# Side-chain swaps in an antibody against a PqqD family protein

The starting design is an antibody Fv modelled against a PqqD family protein from Paracoccus.

Target: MILQLGSVDFCRKVQILAYIPSPDCVACDMEEGIAILDLHSNTYFSLDPVGASVWRAIEASPSTLDDLARGIAGEYDVTPEVCRPDIAGLLDDMMQHGLVRTA

Starting design: VH: QVQLQQSGPRLVRPSQTLSLTCAISGDSVTNTKYGWSWIRQSPSRGLEWLGRTYYAGRWFNDYAVSVKSRITVNPDTSRNQFTLQLNSVTPEDTALYYCARQPRPHLSVGGPFEYWGQGTLVTVSS VL: QSALTQPASVSGSPGQSITISCTGTSSDVVYHDYISWYQQHPDKAPKVLLYETSKRISGVSSRFSGSKSGNTASLTISGLQAEDQADYHCSSGAINFSEVFGGGTKLTVL

Folding the sequences together gives this model.
Amino acid sequence: MILQLGSVDFCRKVQILAYIPSPDCVACDMEEGIAILDLHSNTYFSLDPVGASVWRAIEASPSTLDDLARGIAGEYDVTPEVCRPDIAGLLDDMMQHGLVRTA
Amino acid sequence: QVQLQQSGPRLVRPSQTLSLTCAISGDSVTNTKYGWSWIRQSPSRGLEWLGRTYYAGRWFNDYAVSVKSRITVNPDTSRNQFTLQLNSVTPEDTALYYCARQPRPHLSVGGPFEYWGQGTLVTVSS
Amino acid sequence: QSALTQPASVSGSPGQSITISCTGTSSDVVYHDYISWYQQHPDKAPKVLLYETSKRISGVSSRFSGSKSGNTASLTISGLQAEDQADYHCSSGAINFSEVFGGGTKLTVL
């Protein structure tokens, strides 16, 4: 999300990315977690507790990293500053594996 | 520069608790990027993952089904260590025990154990 | 009985290429795109060579490569050298967040 600032003539505005589930995935929401089937690879994944919370949030509505950090922070009784880097890494992993996309 | 140094008794009697400690240098047990595992090795079963602990806002554990009823893996943040307790041991628990660091598991795909302790051979015998 | 099956032993002569297989025996519990490979010399801890089936750990020789076909991941060692004589293990995560190791393969360099 950090953008390179060029010479004095250009400033790039930072866009706030919202995340959504990949349409190529089917999820089964369970009390203790979430299993996701990736339809392209026919592979099932399980998400850890933090990953399940993120998935439920973006499934309900497109959510920014800041939205997710605040929601998870409340759920786990930590500050958004503590969990934000962790959630960013999780989102990167999920995007790498085709489970999540930006809107 | 990450190093894992193991300690603990090498002989444990049947029905007692096996306890091992893994001291961490060059990293913190609270580093949210990593999980802290115990793995054992025996001629009959090869490498066998036992369990892990990791910090992600709070402490989480995952345990192998085969030992889930007997195992506890705990962090010790004040000493930058983590421990294995395996209750009610039998001679079948005789093995070379390793601690290891892996990426924290966000997805069930797993991740490589890149740093290992030196190993502790534990014998369970009268 | 592991969900990952490896041959018990393989052998090769210096300079040759050899391949060690790692086959999932329960397709719903192992991830063929996320296999890690370890080398273990006697009296030493395992050393990871590859992760995510084909990605090399920094500093690992390009003689070590990984691939997959169907439910089988393979470790290939080209230009076999005497120091490659060791035990080799594959591993994968499982859907219950456990970690699974194959039974191991003893490589003998003739």

Every structure and every effect on binding described here is computed, not measured. Antibody residues are marked HC (heavy chain) or LC (light chain) and numbered sequentially along each chain; unmarked residues belong to the target.

CDR-H3 lies along a target strand, where HC His106 and HC Ser108 pair their backbones with Asp48 and Ser46. In CDR-H2, HC Arg58 and HC Phe60 lean on Tyr76 in a helix. The light chain covers Thr43 through Asp48 and reaches His97.

## HC Gly57→Leu

HC Gly57, in CDR-H2, only grazes Tyr76 and Val78. Swapping it for leucine brings a large predicted gain, and this mutant becomes the best design so far.

The leucine nestles against Val50, Tyr76 and Cys83, while HC Phe60 now also reaches Val50. It probably covers a hydrophobic patch that glycine, lacking a side chain, leaves exposed.

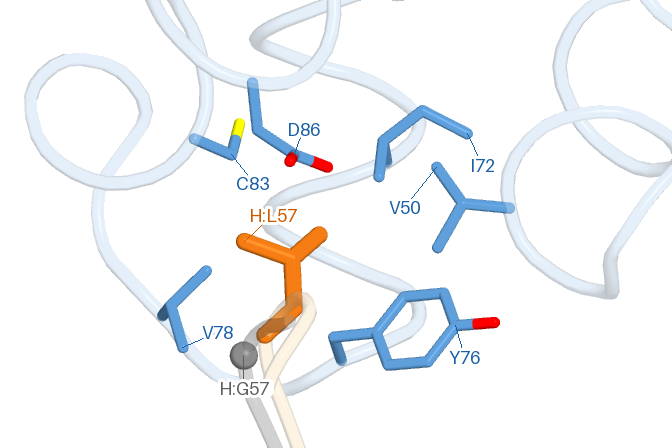
HC Gly57→Leu beside Val50, Tyr76 and Cys83, with the old residue gray, the new orange and the target's blue. Throughout, dashed lines are the polar contacts of just the one model drawn; the text goes by what most predictions agree on, which may be fewer bonds.

## HC His106→Asn

Besides its backbone bond to Asp48, HC His106 rests on Leu90 and hydrogen-bonds to Asp93. The asparagine mutant comes out far behind in the prediction.

No reliable bound structure emerges. Asparagine can also hydrogen-bond, so the ring's reach and packing surface may be what is missing.

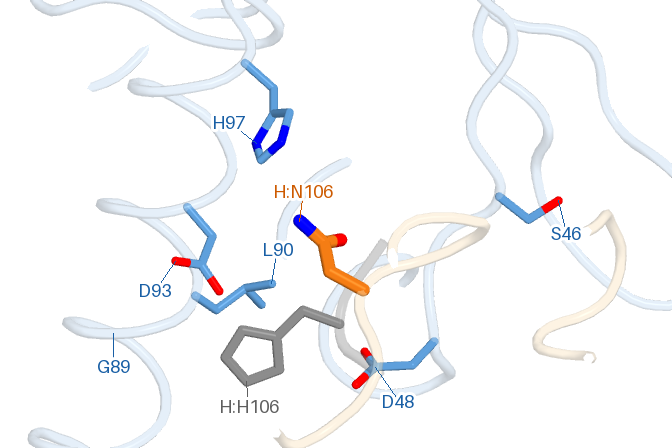
HC His106→Asn, overlaid on the earlier pose near Asp48, Leu90 and Asp93.

## HC Arg104→Pro + LC Ile95→Leu

HC Arg104 forms a salt bridge with Asp86. LC Ile95, in CDR-L3, contacts Tyr44 and Phe45, and its backbone bonds to Ser46. Together, proline and leucine are predicted to be very damaging.

The model cannot place this mutant with confidence. Proline removes a charge and constrains the loop, while leucine branches differently; either could be responsible.

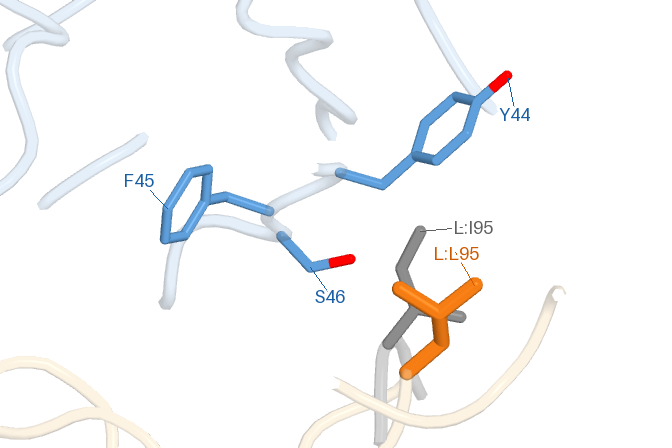
LC Ile95→Leu, overlaid on the earlier pose near Tyr44, Phe45 and Ser46.

## HC Ser108→Asn + LC Ile95→Thr

Both original residues hydrogen-bond to Ser46, and the isoleucine also lies against Tyr44 and Phe45. The double mutant is a much poorer predicted binder.

Its placement is uncertain. Asparagine might crowd the strand, or threonine might offer too little hydrophobic surface.

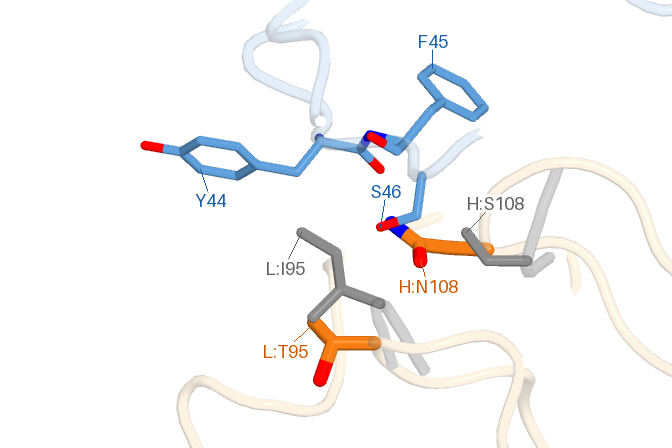
HC Ser108→Asn + LC Ile95→Thr, overlaid on the earlier pose near Tyr44 and Ser46.

## HC Phe60→Ile

The ring of HC Phe60 spans Pro49, Val50 and Tyr76. Isoleucine is predicted to be tolerated, but offers no gain and is not kept.

Only the Pro49 contact survives. Perhaps HC Leu57 already covers Val50 and Tyr76 well enough.

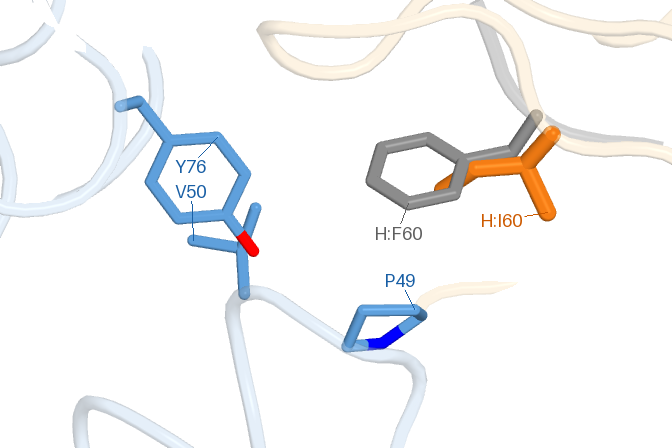
HC Phe60→Ile beside Pro49, Val50 and Tyr76.

## HC Ser108→Pro + HC Val109→Ala

HC Ser108 bonds to the Ser46 backbone, and HC Val109 sits against Phe45. Swapping both gives a large predicted loss.

There is no dependable complex to inspect. Proline lacks the backbone NH used in strand pairing, a plausible cause, though the smaller alanine may contribute.

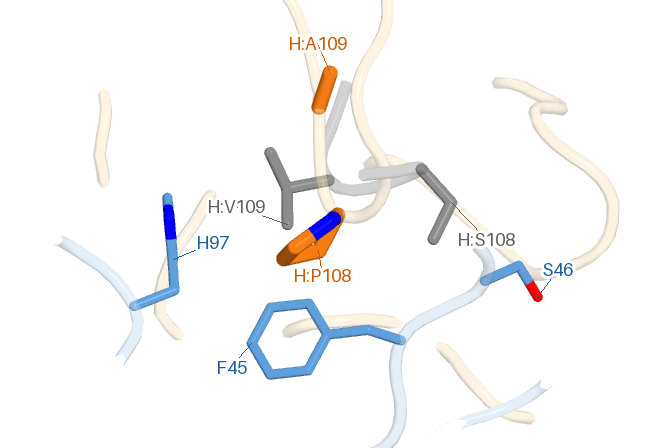
HC Ser108→Pro + HC Val109→Ala, overlaid on the earlier pose near Phe45 and Ser46.

## LC Tyr31→Gly

LC Tyr31, in CDR-L1, lies across Thr43, Tyr44 and Phe45 and hydrogen-bonds to the Tyr44 backbone. Removing its side chain is predicted to be harmless, though the swap is not carried forward.

Glycine just brushes Thr43, and HC Phe60 loses Val50. LC Tyr34 picks up Phe45, which may compensate.

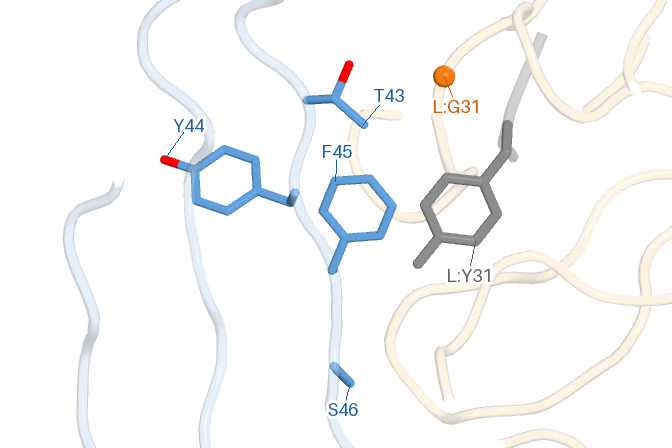
LC Tyr31→Gly beside Thr43, Tyr44 and Phe45.

## HC Thr32→Arg + HC Leu57→Arg

HC Thr32, in CDR-H1, scarcely reaches Asp86, while HC Leu57 covers Val50, Tyr76 and Cys83. With arginine at both, the mutant falls far behind in the prediction.

No trustworthy pose results. Forcing a charge onto the hydrophobic patch is a likely cost, but neither swap is tested alone.

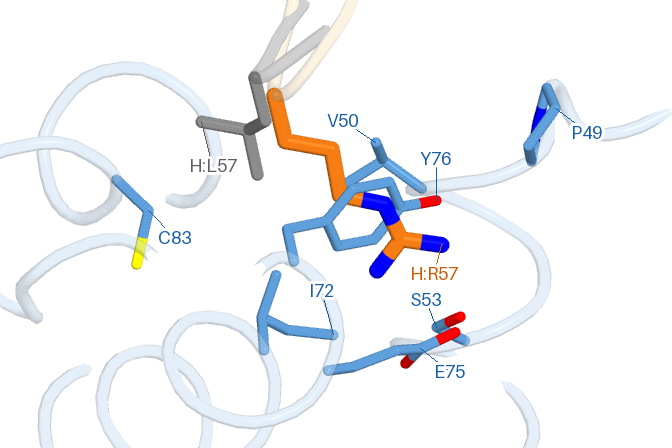
HC Leu57→Arg, overlaid on the earlier pose near Val50, Tyr76 and Cys83.

## HC Leu107→His

HC Leu107, in CDR-H3, tucks among Asp93, Met94, His97 and Leu99. Histidine here is predicted to be very harmful.

The binding arrangement becomes uncertain. This largely nonpolar niche probably suits a flexible hydrocarbon better than a flat, polar ring.

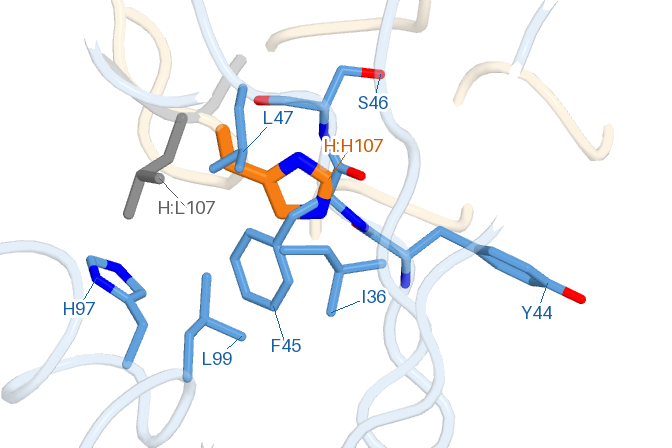
HC Leu107→His, overlaid on the earlier pose near Phe45, His97 and Leu99.

## HC Ala56→Asp

HC Ala56, in CDR-H2, makes only glancing contact with Val50 and Asp86. Aspartate causes a large predicted loss.

The model settles on no convincing pose, but repulsion between the new carboxylate and Asp86 is a reasonable explanation.

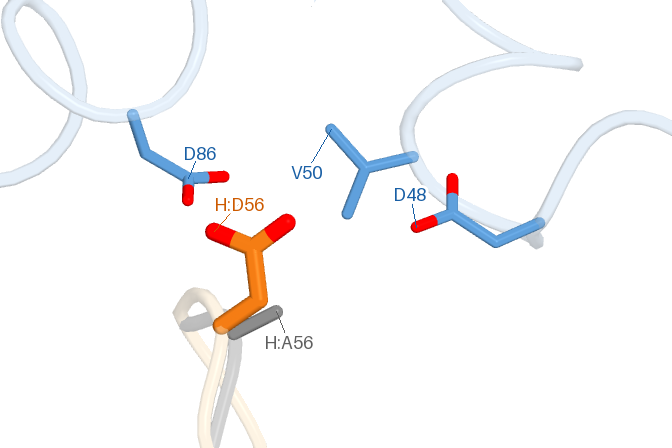
HC Ala56→Asp, overlaid on the earlier pose near Asp48, Val50 and Asp86.

## HC Ser108→Asp + LC Asp28→Tyr

HC Ser108 bonds to the Ser46 backbone; LC Asp28 has no lasting target contact. This mutant is a far poorer predicted binder.

The new aspartate hydrogen-bonds extensively with Ser46, HC Leu107 gains Phe45, and the tyrosine stays unengaged. However, LC Ile95 loses both its Tyr44 contact and its Ser46 bond. That disruption, or the cost of burying a charge, may outweigh the added bonds.

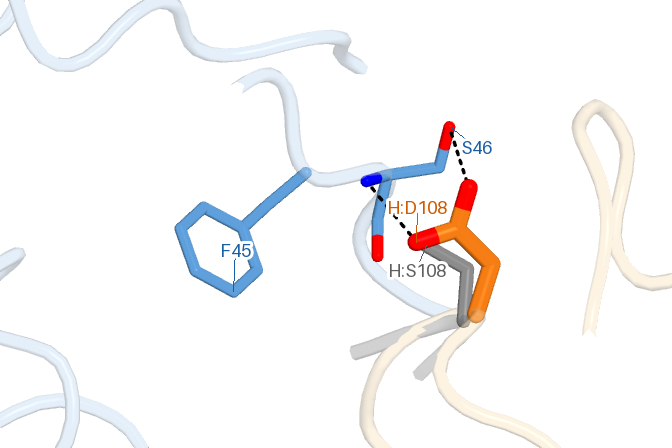
HC Ser108→Asp beside Phe45 and Ser46.

## HC Ser108→Ala

Alanine removes the hydroxyl through which HC Ser108 bonds to the Ser46 backbone. The mutant comes out level in the prediction, and serine stays.

The methyl group rests against Ser46, and the hydroxyl appears dispensable.

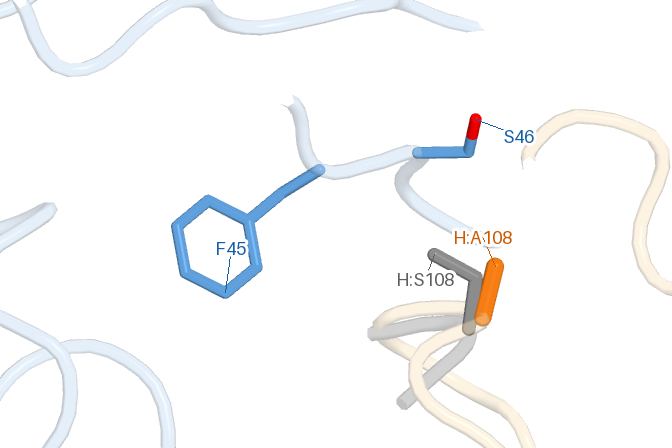
HC Ser108→Ala beside Phe45 and Ser46.

## HC Leu57→Val + HC Leu107→His

HC Leu57 covers the Val50 patch, and HC Leu107 occupies the niche by His97 and Leu99. Swapping both is predicted to be highly damaging.

No reliable pose is found. The histidine causes a large predicted loss alone, so this says little about valine.

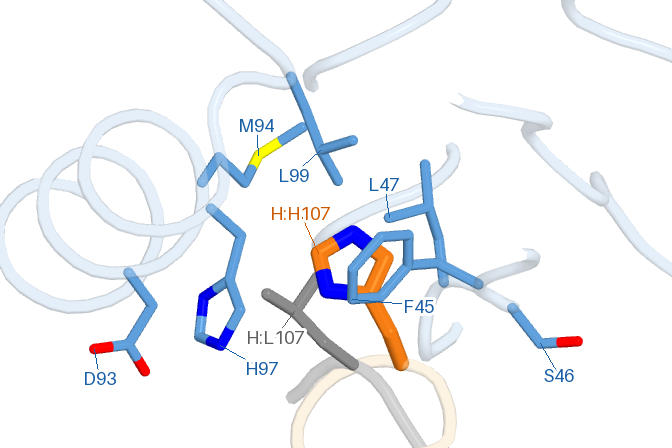
HC Leu107→His, overlaid on the earlier pose near Met94, His97 and Leu99.

## HC Ala56→Ser

Serine adds a hydroxyl to HC Ala56, at the fringe of Val50 and Asp86. The mutant comes out ahead in the prediction and becomes the best design so far, retaining HC Leu57.

The serine hydrogen-bonds to Asp86. A small neutral donor seems to suit this carboxylate, where aspartate would repel it.

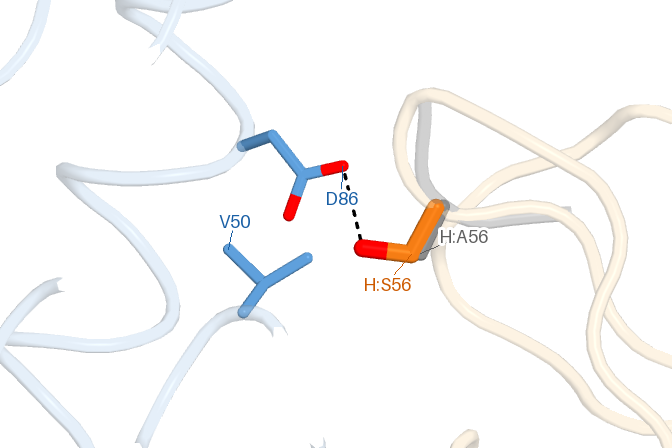
HC Ala56→Ser beside Val50 and Asp86.

## LC Tyr31→Asn

LC Tyr31 still covers Thr43 through Phe45 and bonds to the Tyr44 backbone. Asparagine leaves predicted binding about unchanged and is not adopted.

It keeps the hydrogen bond but gives up the packing. As with glycine, the result suggests that the ring contributes little.

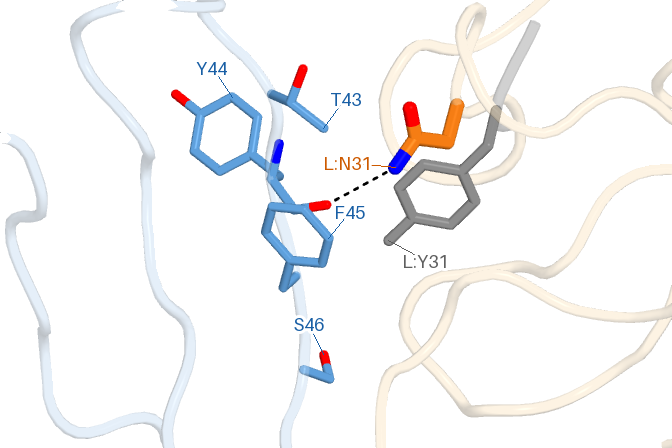
LC Tyr31→Asn beside Thr43, Tyr44 and Phe45.

## HC Pro105→Asn + HC Ser108→Val

HC Pro105 skims Asp48, while HC Ser108 lies against Ser46, bonding through both backbone and hydroxyl. The pair of swaps is predicted to be helpful, and both are kept.

Valine preserves the backbone bond and packing at Ser46; asparagine only grazes Asp48 and Asp93. Asp48 gains a salt bridge from HC Arg104, plus packing and a hydrogen bond from HC His106. In exchange, HC His106 loses its Asp93 bond, HC Val109 leaves Phe45, and HC Leu57 loses a contact with Asp86. Removing proline may let the loop settle around Asp48, but neither swap can be credited separately.

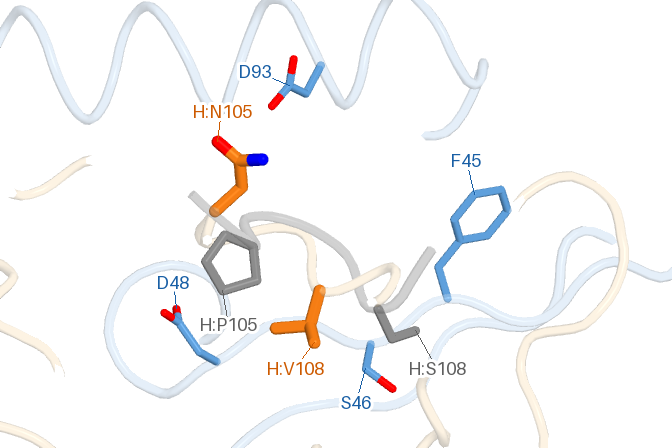
HC Pro105→Asn + HC Ser108→Val beside Ser46, Asp48 and Asp93.

## HC Ala56→Ser + HC Gly57→Leu + HC Pro105→Asn + HC Ser108→Val

These swaps together make the best design overall, a far better predicted binder than the start.

Final design: VH: QVQLQQSGPRLVRPSQTLSLTCAISGDSVTNTKYGWSWIRQSPSRGLEWLGRTYYSLRWFNDYAVSVKSRITVNPDTSRNQFTLQLNSVTPEDTALYYCARQPRNHLVVGGPFEYWGQGTLVTVSS VL: QSALTQPASVSGSPGQSITISCTGTSSDVVYHDYISWYQQHPDKAPKVLLYETSKRISGVSSRFSGSKSGNTASLTISGLQAEDQADYHCSSGAINFSEVFGGGTKLTVL

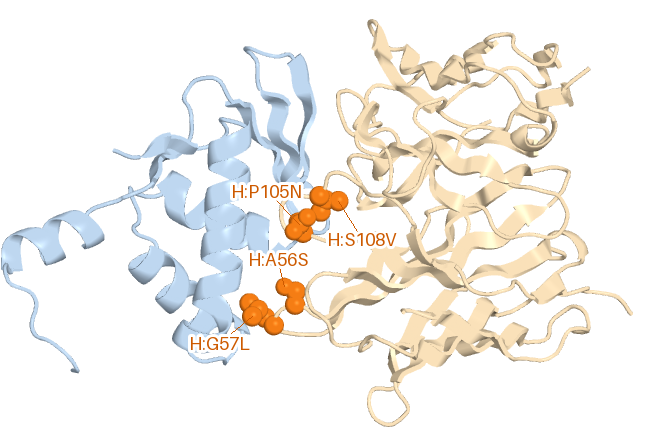
The final complex, with the target pale blue, the binder pale orange and the changed side chains as orange spheres.

## What this target wants

The predictions favor hydrophobic side chains at two sites: leucine at HC 57 against Val50, Tyr76 and Cys83, and leucine at HC 107 beside His97 and Leu99. Between them, the acidic Asp48 and Asp86 suit hydrogen-bond donors, notably histidine at HC 106 and a small serine at HC 56, with HC Arg104 supplying a countercharge.

Along the strand, the models pair HC 106 and HC 108 with the target backbone, supported by hydrophobic LC Ile95 and LC Phe97. Serine, alanine and valine all appear to fit HC 108; asparagine, aspartate and proline are suspect, though each is seen only alongside another swap. The rings of LC Tyr31 and HC Phe60 look individually replaceable.

The predictions argue against an acid at HC 56, a polar ring at HC 107, shortening HC His106 to asparagine and, less certainly, a charge at HC 57.